User: The target is the sensory transduction protein regX3 from Alphaproteobacteria, possibly just one domain of it. How does the starting nanobody sit on it?

Target: MLLARLRAQLRQHEQSEEAVFTIGPYTFRPSAKLLVDGKGSKIRLTEKETSILKFLYRAGEKVITREVLLHEVWGYNAGITTHTLETHIYRLRQKIERDPSNAQLLVTEGGGYKLVP

Starting nanobody: EVQLVESGGGVVQPGGSLRLSCAASGFAVSRSTMYWYRQAAGIERELIARIRSSGNIKYVDSVKGRFTISRDNSENTMYLQMNSLRAEDTGLYYCAAIVDLPRRNVLRLYWGQGTLVTVSS

The two are predicted to dock like this:
């Protein structure tokens, strides 16, 4: 019964605002805007970088088109373009990919992006 | 095939009310995040309301307290109840939806064709 209770708490925690996710070598804490690797090294994220990772993670490896990401992360406001999104994806890759030129976690596919955790 | 069809636009006097409908086919409104946008002549399209699949709702400040977004899952339709209409609410109103396309493993945004609302003094 202890193991079942622990699994239930982990599922509830994953659905909460304090959810903790696993992305490749990192533990991702959206509420803290933080990625932590297995050695305890910390990578701080901006608000927008956190929103992108959280939305892509919750999409379950589905491809999210650029237009969907723009609407969900920035809203449909003047001055926000696909260039803005691409700049943020570039910065995210610099932070999380072992080789940013050959992305393995944050992957471009089908007119959009997916997260391969 | 995914379709979104708006209806319910028309001419109304200031202070009047209209209810817009967005009939969806090819996906379930209950499982999608959906939006109302409007576009006045010569101006960029603006978000006015959003309803998530969870039921979480957001409005822009200019319509809070006057507009109500809702959905009827049995009719597969989203609504926008617009009260206390003003001249600046005149425009083309669009619905949009994020739709899960499982065969392609993608979430994609779809738009309706729009319905015209004219608030004439």

Reply: Its CDR3 loop pairs backbone to backbone with the target strand V63 to T65, beside K62. Side chains from the CDRs and framework meet target helix residues E67, V68, H71 and E72, and the framework also reaches loop residues Y76 and A78. Numbering is sequential along each chain, not an antibody scheme.

All structures here are computed, and outcomes are judged from their interfaces rather than measured. Each variant is built from and compared with the best design so far, the reference.

User: Binder V106, in CDR3, rests against target V63. What does V106Y do?

Reply: The modelled interface deteriorates. No reliable pose emerges, so poor room for the larger ring is only a guess.

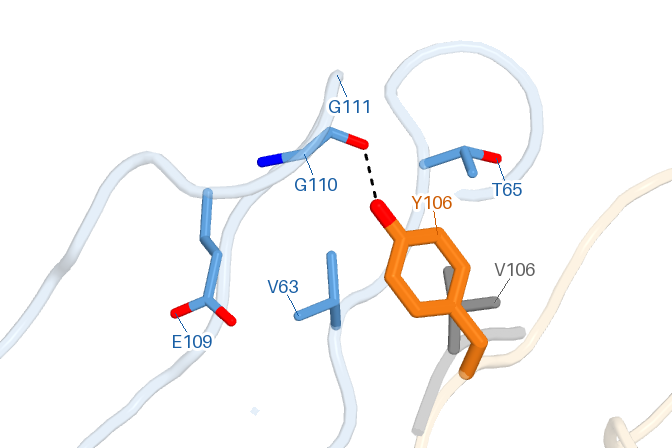
V106Y near target V63 and T65, with the old side chain gray, the new one orange and target residues blue. Throughout, dashed lines are the polar contacts of just the one model drawn; some don't hold up in repeat predictions, and the text doesn't count them.

User: D100, also in CDR3, packs against target K62 and forms a salt bridge with it. What about D100Y?

Reply: The modelled interface improves greatly, making this the reference. Y100 keeps the packing without the bridge, and binder L107 gains a backbone hydrogen bond to target T65. A ring may suit lysine's hydrocarbon stem better than a carboxylate, which is costly to take out of water.

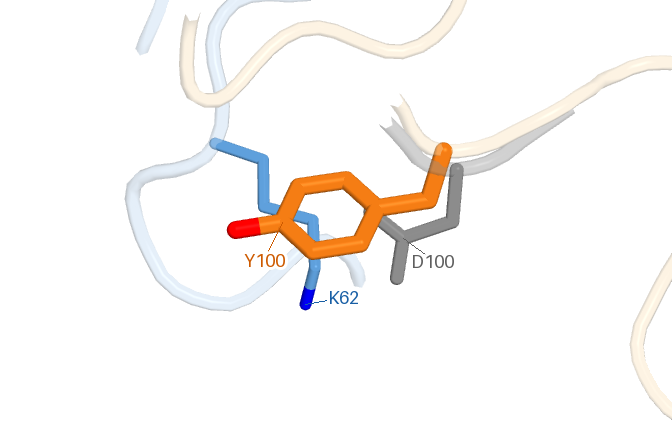
D100Y beside target K62.

User: Further along CDR3, L107 touches target K62 and I64, and L109 touches E67 and H71. How do L107M and L109S fare?

Reply: Together they improve the modelled interface and are carried forward. M107 keeps leucine's contacts, while S109 hydrogen-bonds to E67. Either methionine's flexibility or the new bond could be responsible.

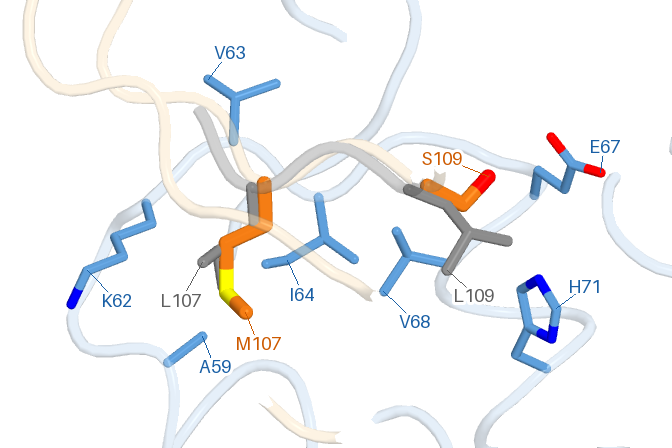
L107M and L109S with target K62, I64, E67 and H71.

User: Y35 in CDR1 lies against target H71 and hydrogen-bonds to E72. Suppose Y35F is paired with M107I, beside K62 and I64?

Reply: That pair makes the modelled interface deteriorate. F35 loses the bond, while I107 adds contact with target V68. Leaving E72 short of a partner may be the cost, or isoleucine's branching may fit poorly.

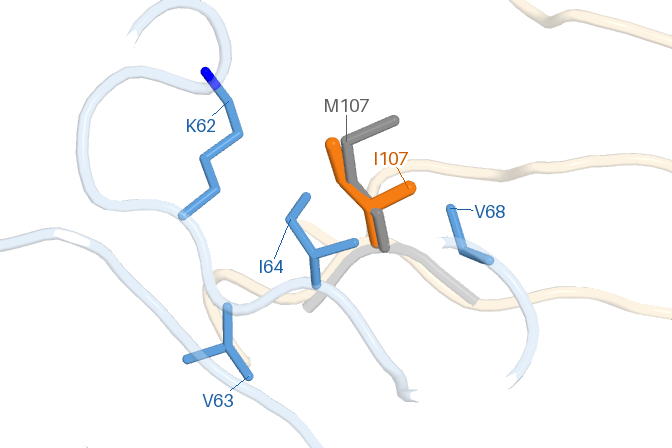
M107I among target K62, I64 and V68.

User: What if Y100D and S109L restore the original residues facing target K62 and E67, with V106I against V63?

Reply: The modelled interface deteriorates. The salt bridge returns and I106 reaches target T65, but serine's bond to E67 goes, as does one from the M107 backbone to T65. Losing tyrosine is the likeliest cause, given its earlier effect alone.

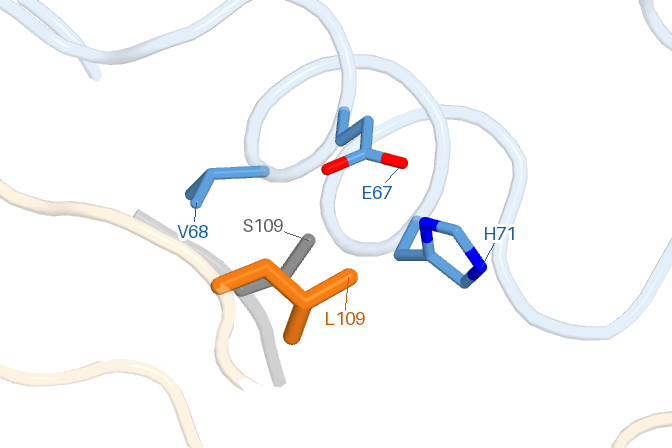
S109L facing target E67, V68 and H71.

User: CDR3's R108 leans on target T65. What about R108D with S109L, replacing the serine bonded to E67?

Reply: The modelled interface is essentially unchanged, and the reference stays. D108 hydrogen-bonds to T65 but sits near the like-charged E67, while L109 trades a hydrogen bond for packing against E67 and H71. Gains and losses may cancel.

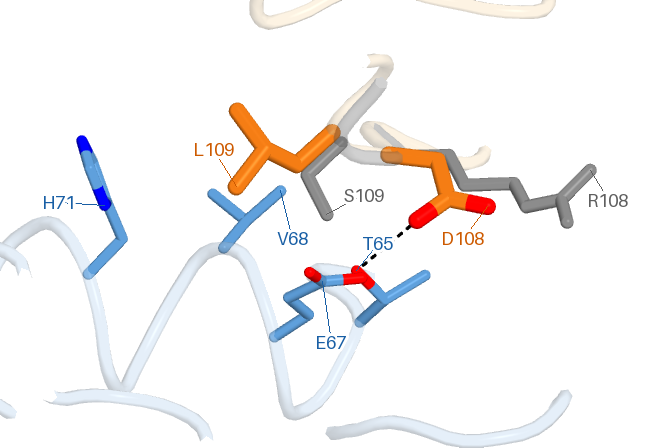
R108D and S109L with target T65, E67 and H71.

User: R50 in CDR2 only grazes target E72. What follows from R50F, plus Y100K against K62 and R108K against T65?

Reply: A sharp deterioration of the modelled interface, with no dependable pose. K100 might repel target K62, but these mutations cannot be separated.

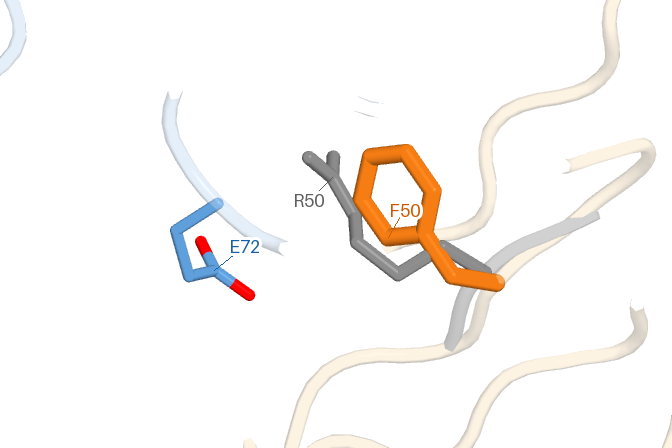
R50F near target E72, with the variant laid onto the reference's pose.

User: T33 in CDR1 hardly reaches target E72. How about T33K with Y35F and S109L, replacing the residues hydrogen-bonded to E72 and E67?

Reply: The modelled interface improves, and all three enter the reference. K33 forms a salt bridge with E72 as binder R52 loses its own. F35 keeps touching H71, and L109 covers E67 and H71. Lysine plausibly satisfies E72, making the tyrosine hydroxyl dispensable.

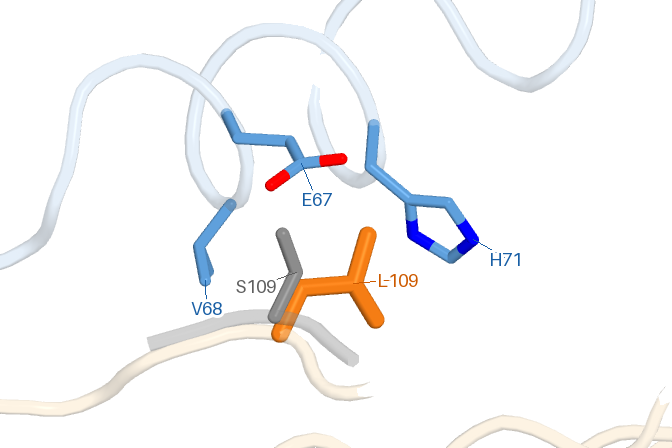
S109L alongside target E67, V68 and H71.

User: CDR3's I98 sits against target V68 and E72. What about I98T, with Y100L at K62 and L109V at E67 and H71?

Reply: Here the modelled interface deteriorates severely, and the nanobody cannot be placed reliably. All three side chains shrink, which may remove too much packing.

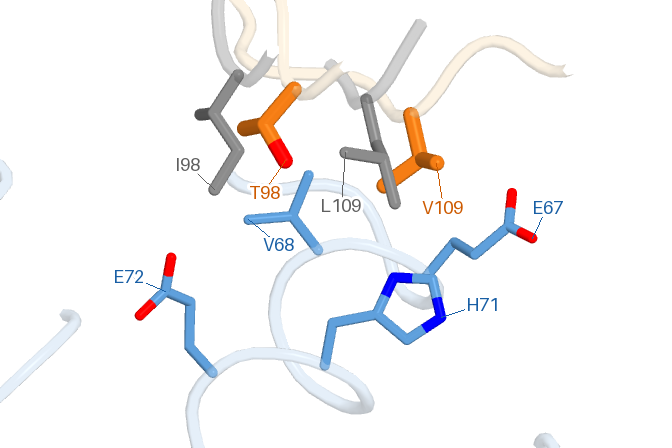
I98T and L109V with target E67, V68, H71 and E72.

User: And keeping I98, with Y100L and L109G at those same contacts?

Reply: Again the modelled interface deteriorates greatly, leaving the pose uncertain. Glycine offers the target helix no side chain, and leucine may be a poor substitute for the ring.

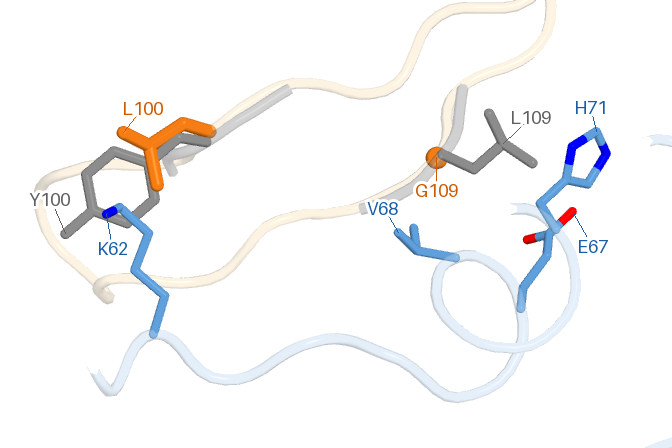
Y100L and L109G with target K62, E67 and H71.

User: What does Y100E alone do, where the ring meets target K62?

Reply: It causes a large deterioration in the modelled interface, although E100 touches K62 and forms a salt bridge. As with aspartate, charge pairing seems worth less here than an aromatic surface.

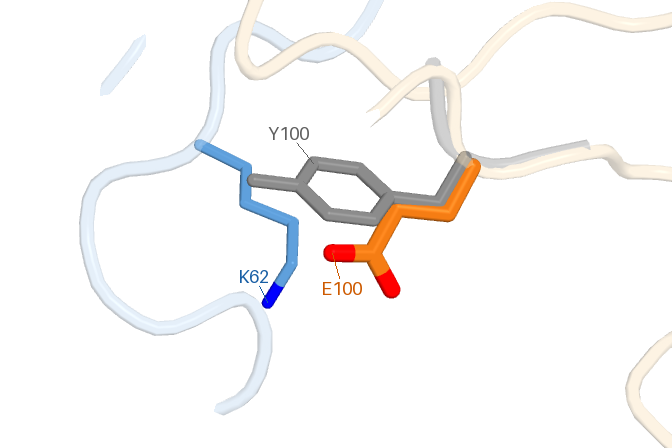
Y100E beside target K62.

User: Suppose Y100D comes with M107W, replacing the methionine against target K62 and I64?

Reply: The modelled interface deteriorates markedly. D100 bridges to K62, and W107 extends to target F55 and A59. Losing the ring at 100 could explain the result, so tryptophan's own effect is unclear.

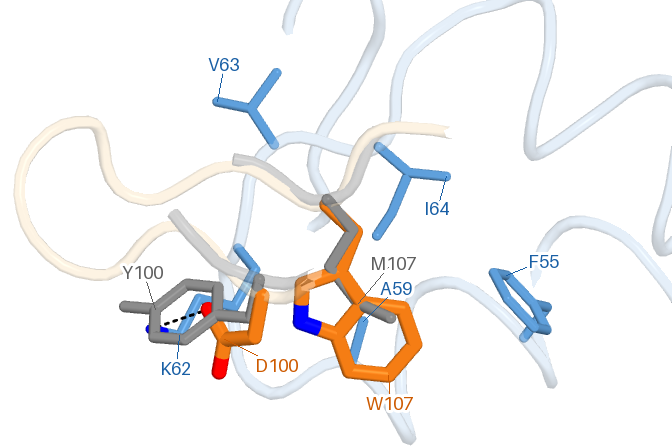
Y100D and M107W with target F55, A59, K62 and I64.

User: Binder K33 pairs with target E72, and R108 touches T65. What about K33T and R108E?

Reply: With these, the modelled interface deteriorates. T33 scarcely reaches E72, though binder R52 resumes its bridge, and E108 still touches T65. The missing lysine or the extra acid near an acidic helix could be to blame.

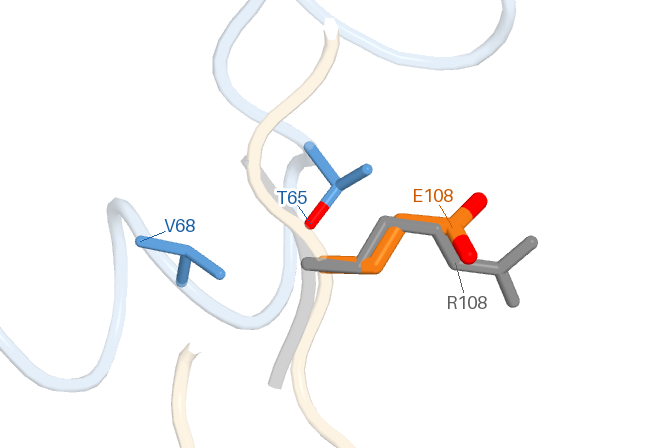
R108E near target T65 and V68.

User: CDR3's N105 hydrogen-bonds to the target backbone at E61 and V63. How does N105E fare with I98E, at V68 and E72, and V106W, at V63?

Reply: The modelled interface deteriorates steeply, and no trustworthy pose remains. E98 would bring a negative charge toward E72, and W106 recalls the bulky Y106, but both explanations are tentative.

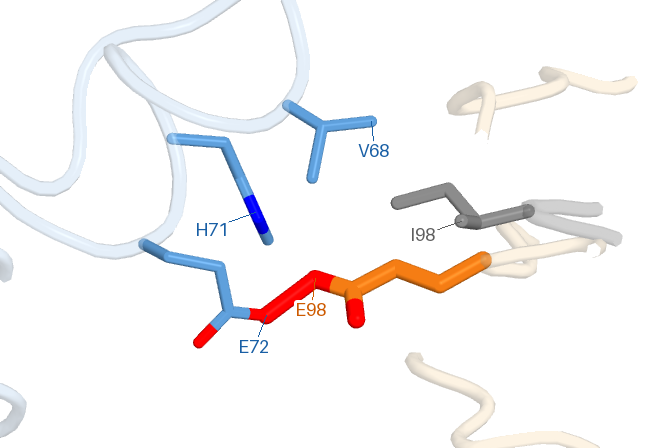
I98E with target V68, H71 and E72.

User: What about Y100F, removing just the hydroxyl from the ring on target K62?

Reply: The modelled interface holds about level, so Y100 stays. F100 also lies against K62, suggesting that the ring matters and the hydroxyl adds little.

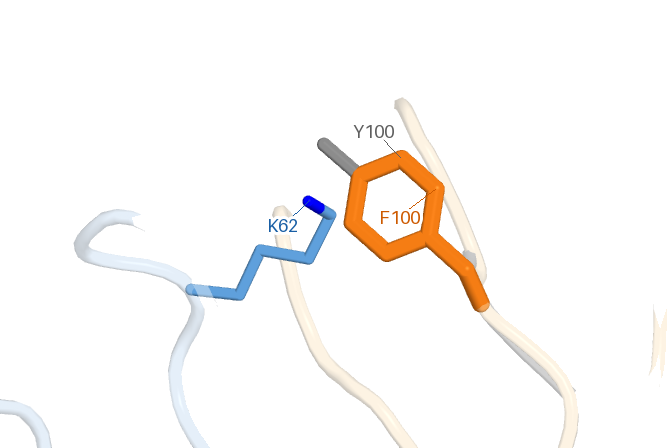
Y100F beside target K62.

User: And K33R with F35Y, at the contacts with target E72 and H71?

Reply: This variant's modelled interface deteriorates. R33 keeps the salt bridge and adds packing, while Y35 regains its bond to E72, so the contacts do not explain the decline.

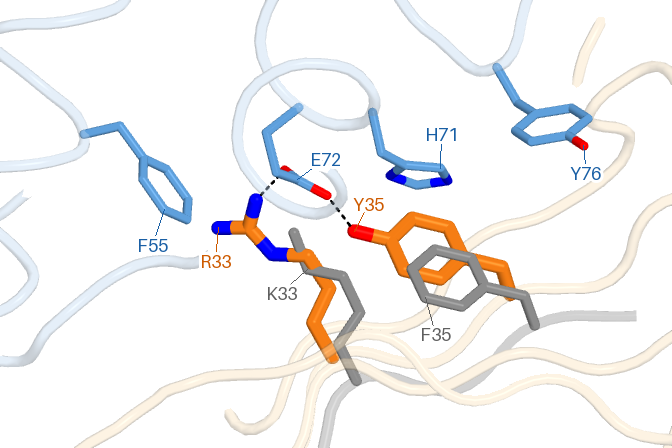
K33R and F35Y with target F55, H71, E72 and Y76.

User: Along the target strand, N105 bonds to E61 and V63, M107 touches K62 and I64, and R108 meets T65. What do N105Y, M107I and R108F do?

Reply: They bring a major deterioration of the modelled interface. Backbone pairing survives, I107 adds target V68 and F108 stays on T65, but Y105 exchanges the E61 bond for contact with K62. That lost bond may matter, as may isoleucine's shape.

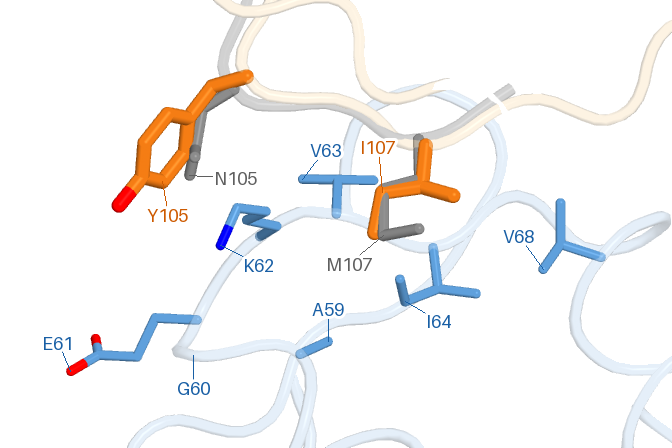
N105Y and M107I with target E61, K62, I64 and V68.

User: What about K33I, F35Y and M107L, changing the partners of target E72, H71 and I64 respectively?

Reply: The modelled interface deteriorates heavily. I33 loses the salt bridge and merely brushes target F55, Y35 bonds to E72, and L107 keeps methionine's contacts. The missing charge is a plausible contributor, though it is not isolated.

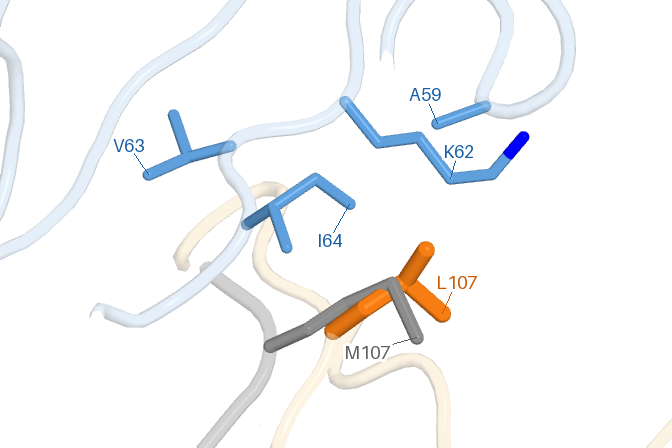
M107L with target A59, K62, V63 and I64.

User: Which design is best overall, and what does this target want?

Reply: The best carries T33K, Y35F, D100Y and L107M, with position 109 back to leucine. Its modelled interface is confidently predicted and greatly improved over the start.

Best design: EVQLVESGGGVVQPGGSLRLSCAASGFAVSRSKMFWYRQAAGIERELIARIRSSGNIKYVDSVKGRFTISRDNSENTMYLQMNSLRAEDTGLYYCAAIVYLPRRNVMRLYWGQGTLVTVSS

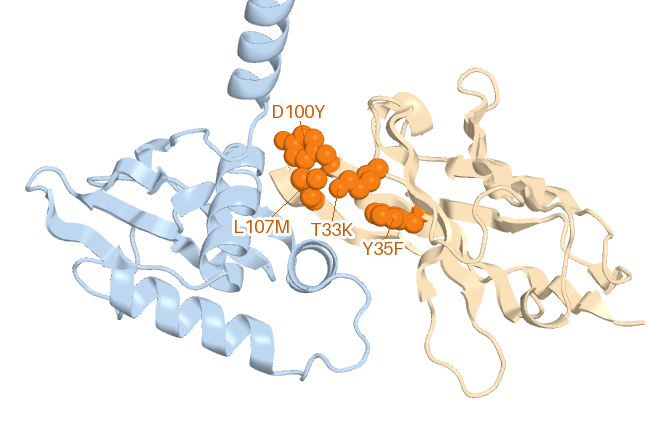
The whole complex, with the target pale blue, the binder pale orange and side chains changed from the start as orange spheres.

The predictions most clearly favor tyrosine or phenylalanine at binder position 100, against target K62. They also favor a CDR3 paired with the target strand, keeping a compact V106. Combined mutations give less direct support to N105 for hydrogen bonding, a flexible M107, a hydrophobic I98, and K33 with F35 facing target E72 and H71. Position 109 accepts leucine for packing or serine for bonding, while framework Y37 and W111, never varied, hydrogen-bond to target H71 and E67.

The predictions disfavor acids at 100 despite their salt bridges, large rings at 106, and shrinking several packing side chains together. Extra contacts alone do not ensure better predicted binding.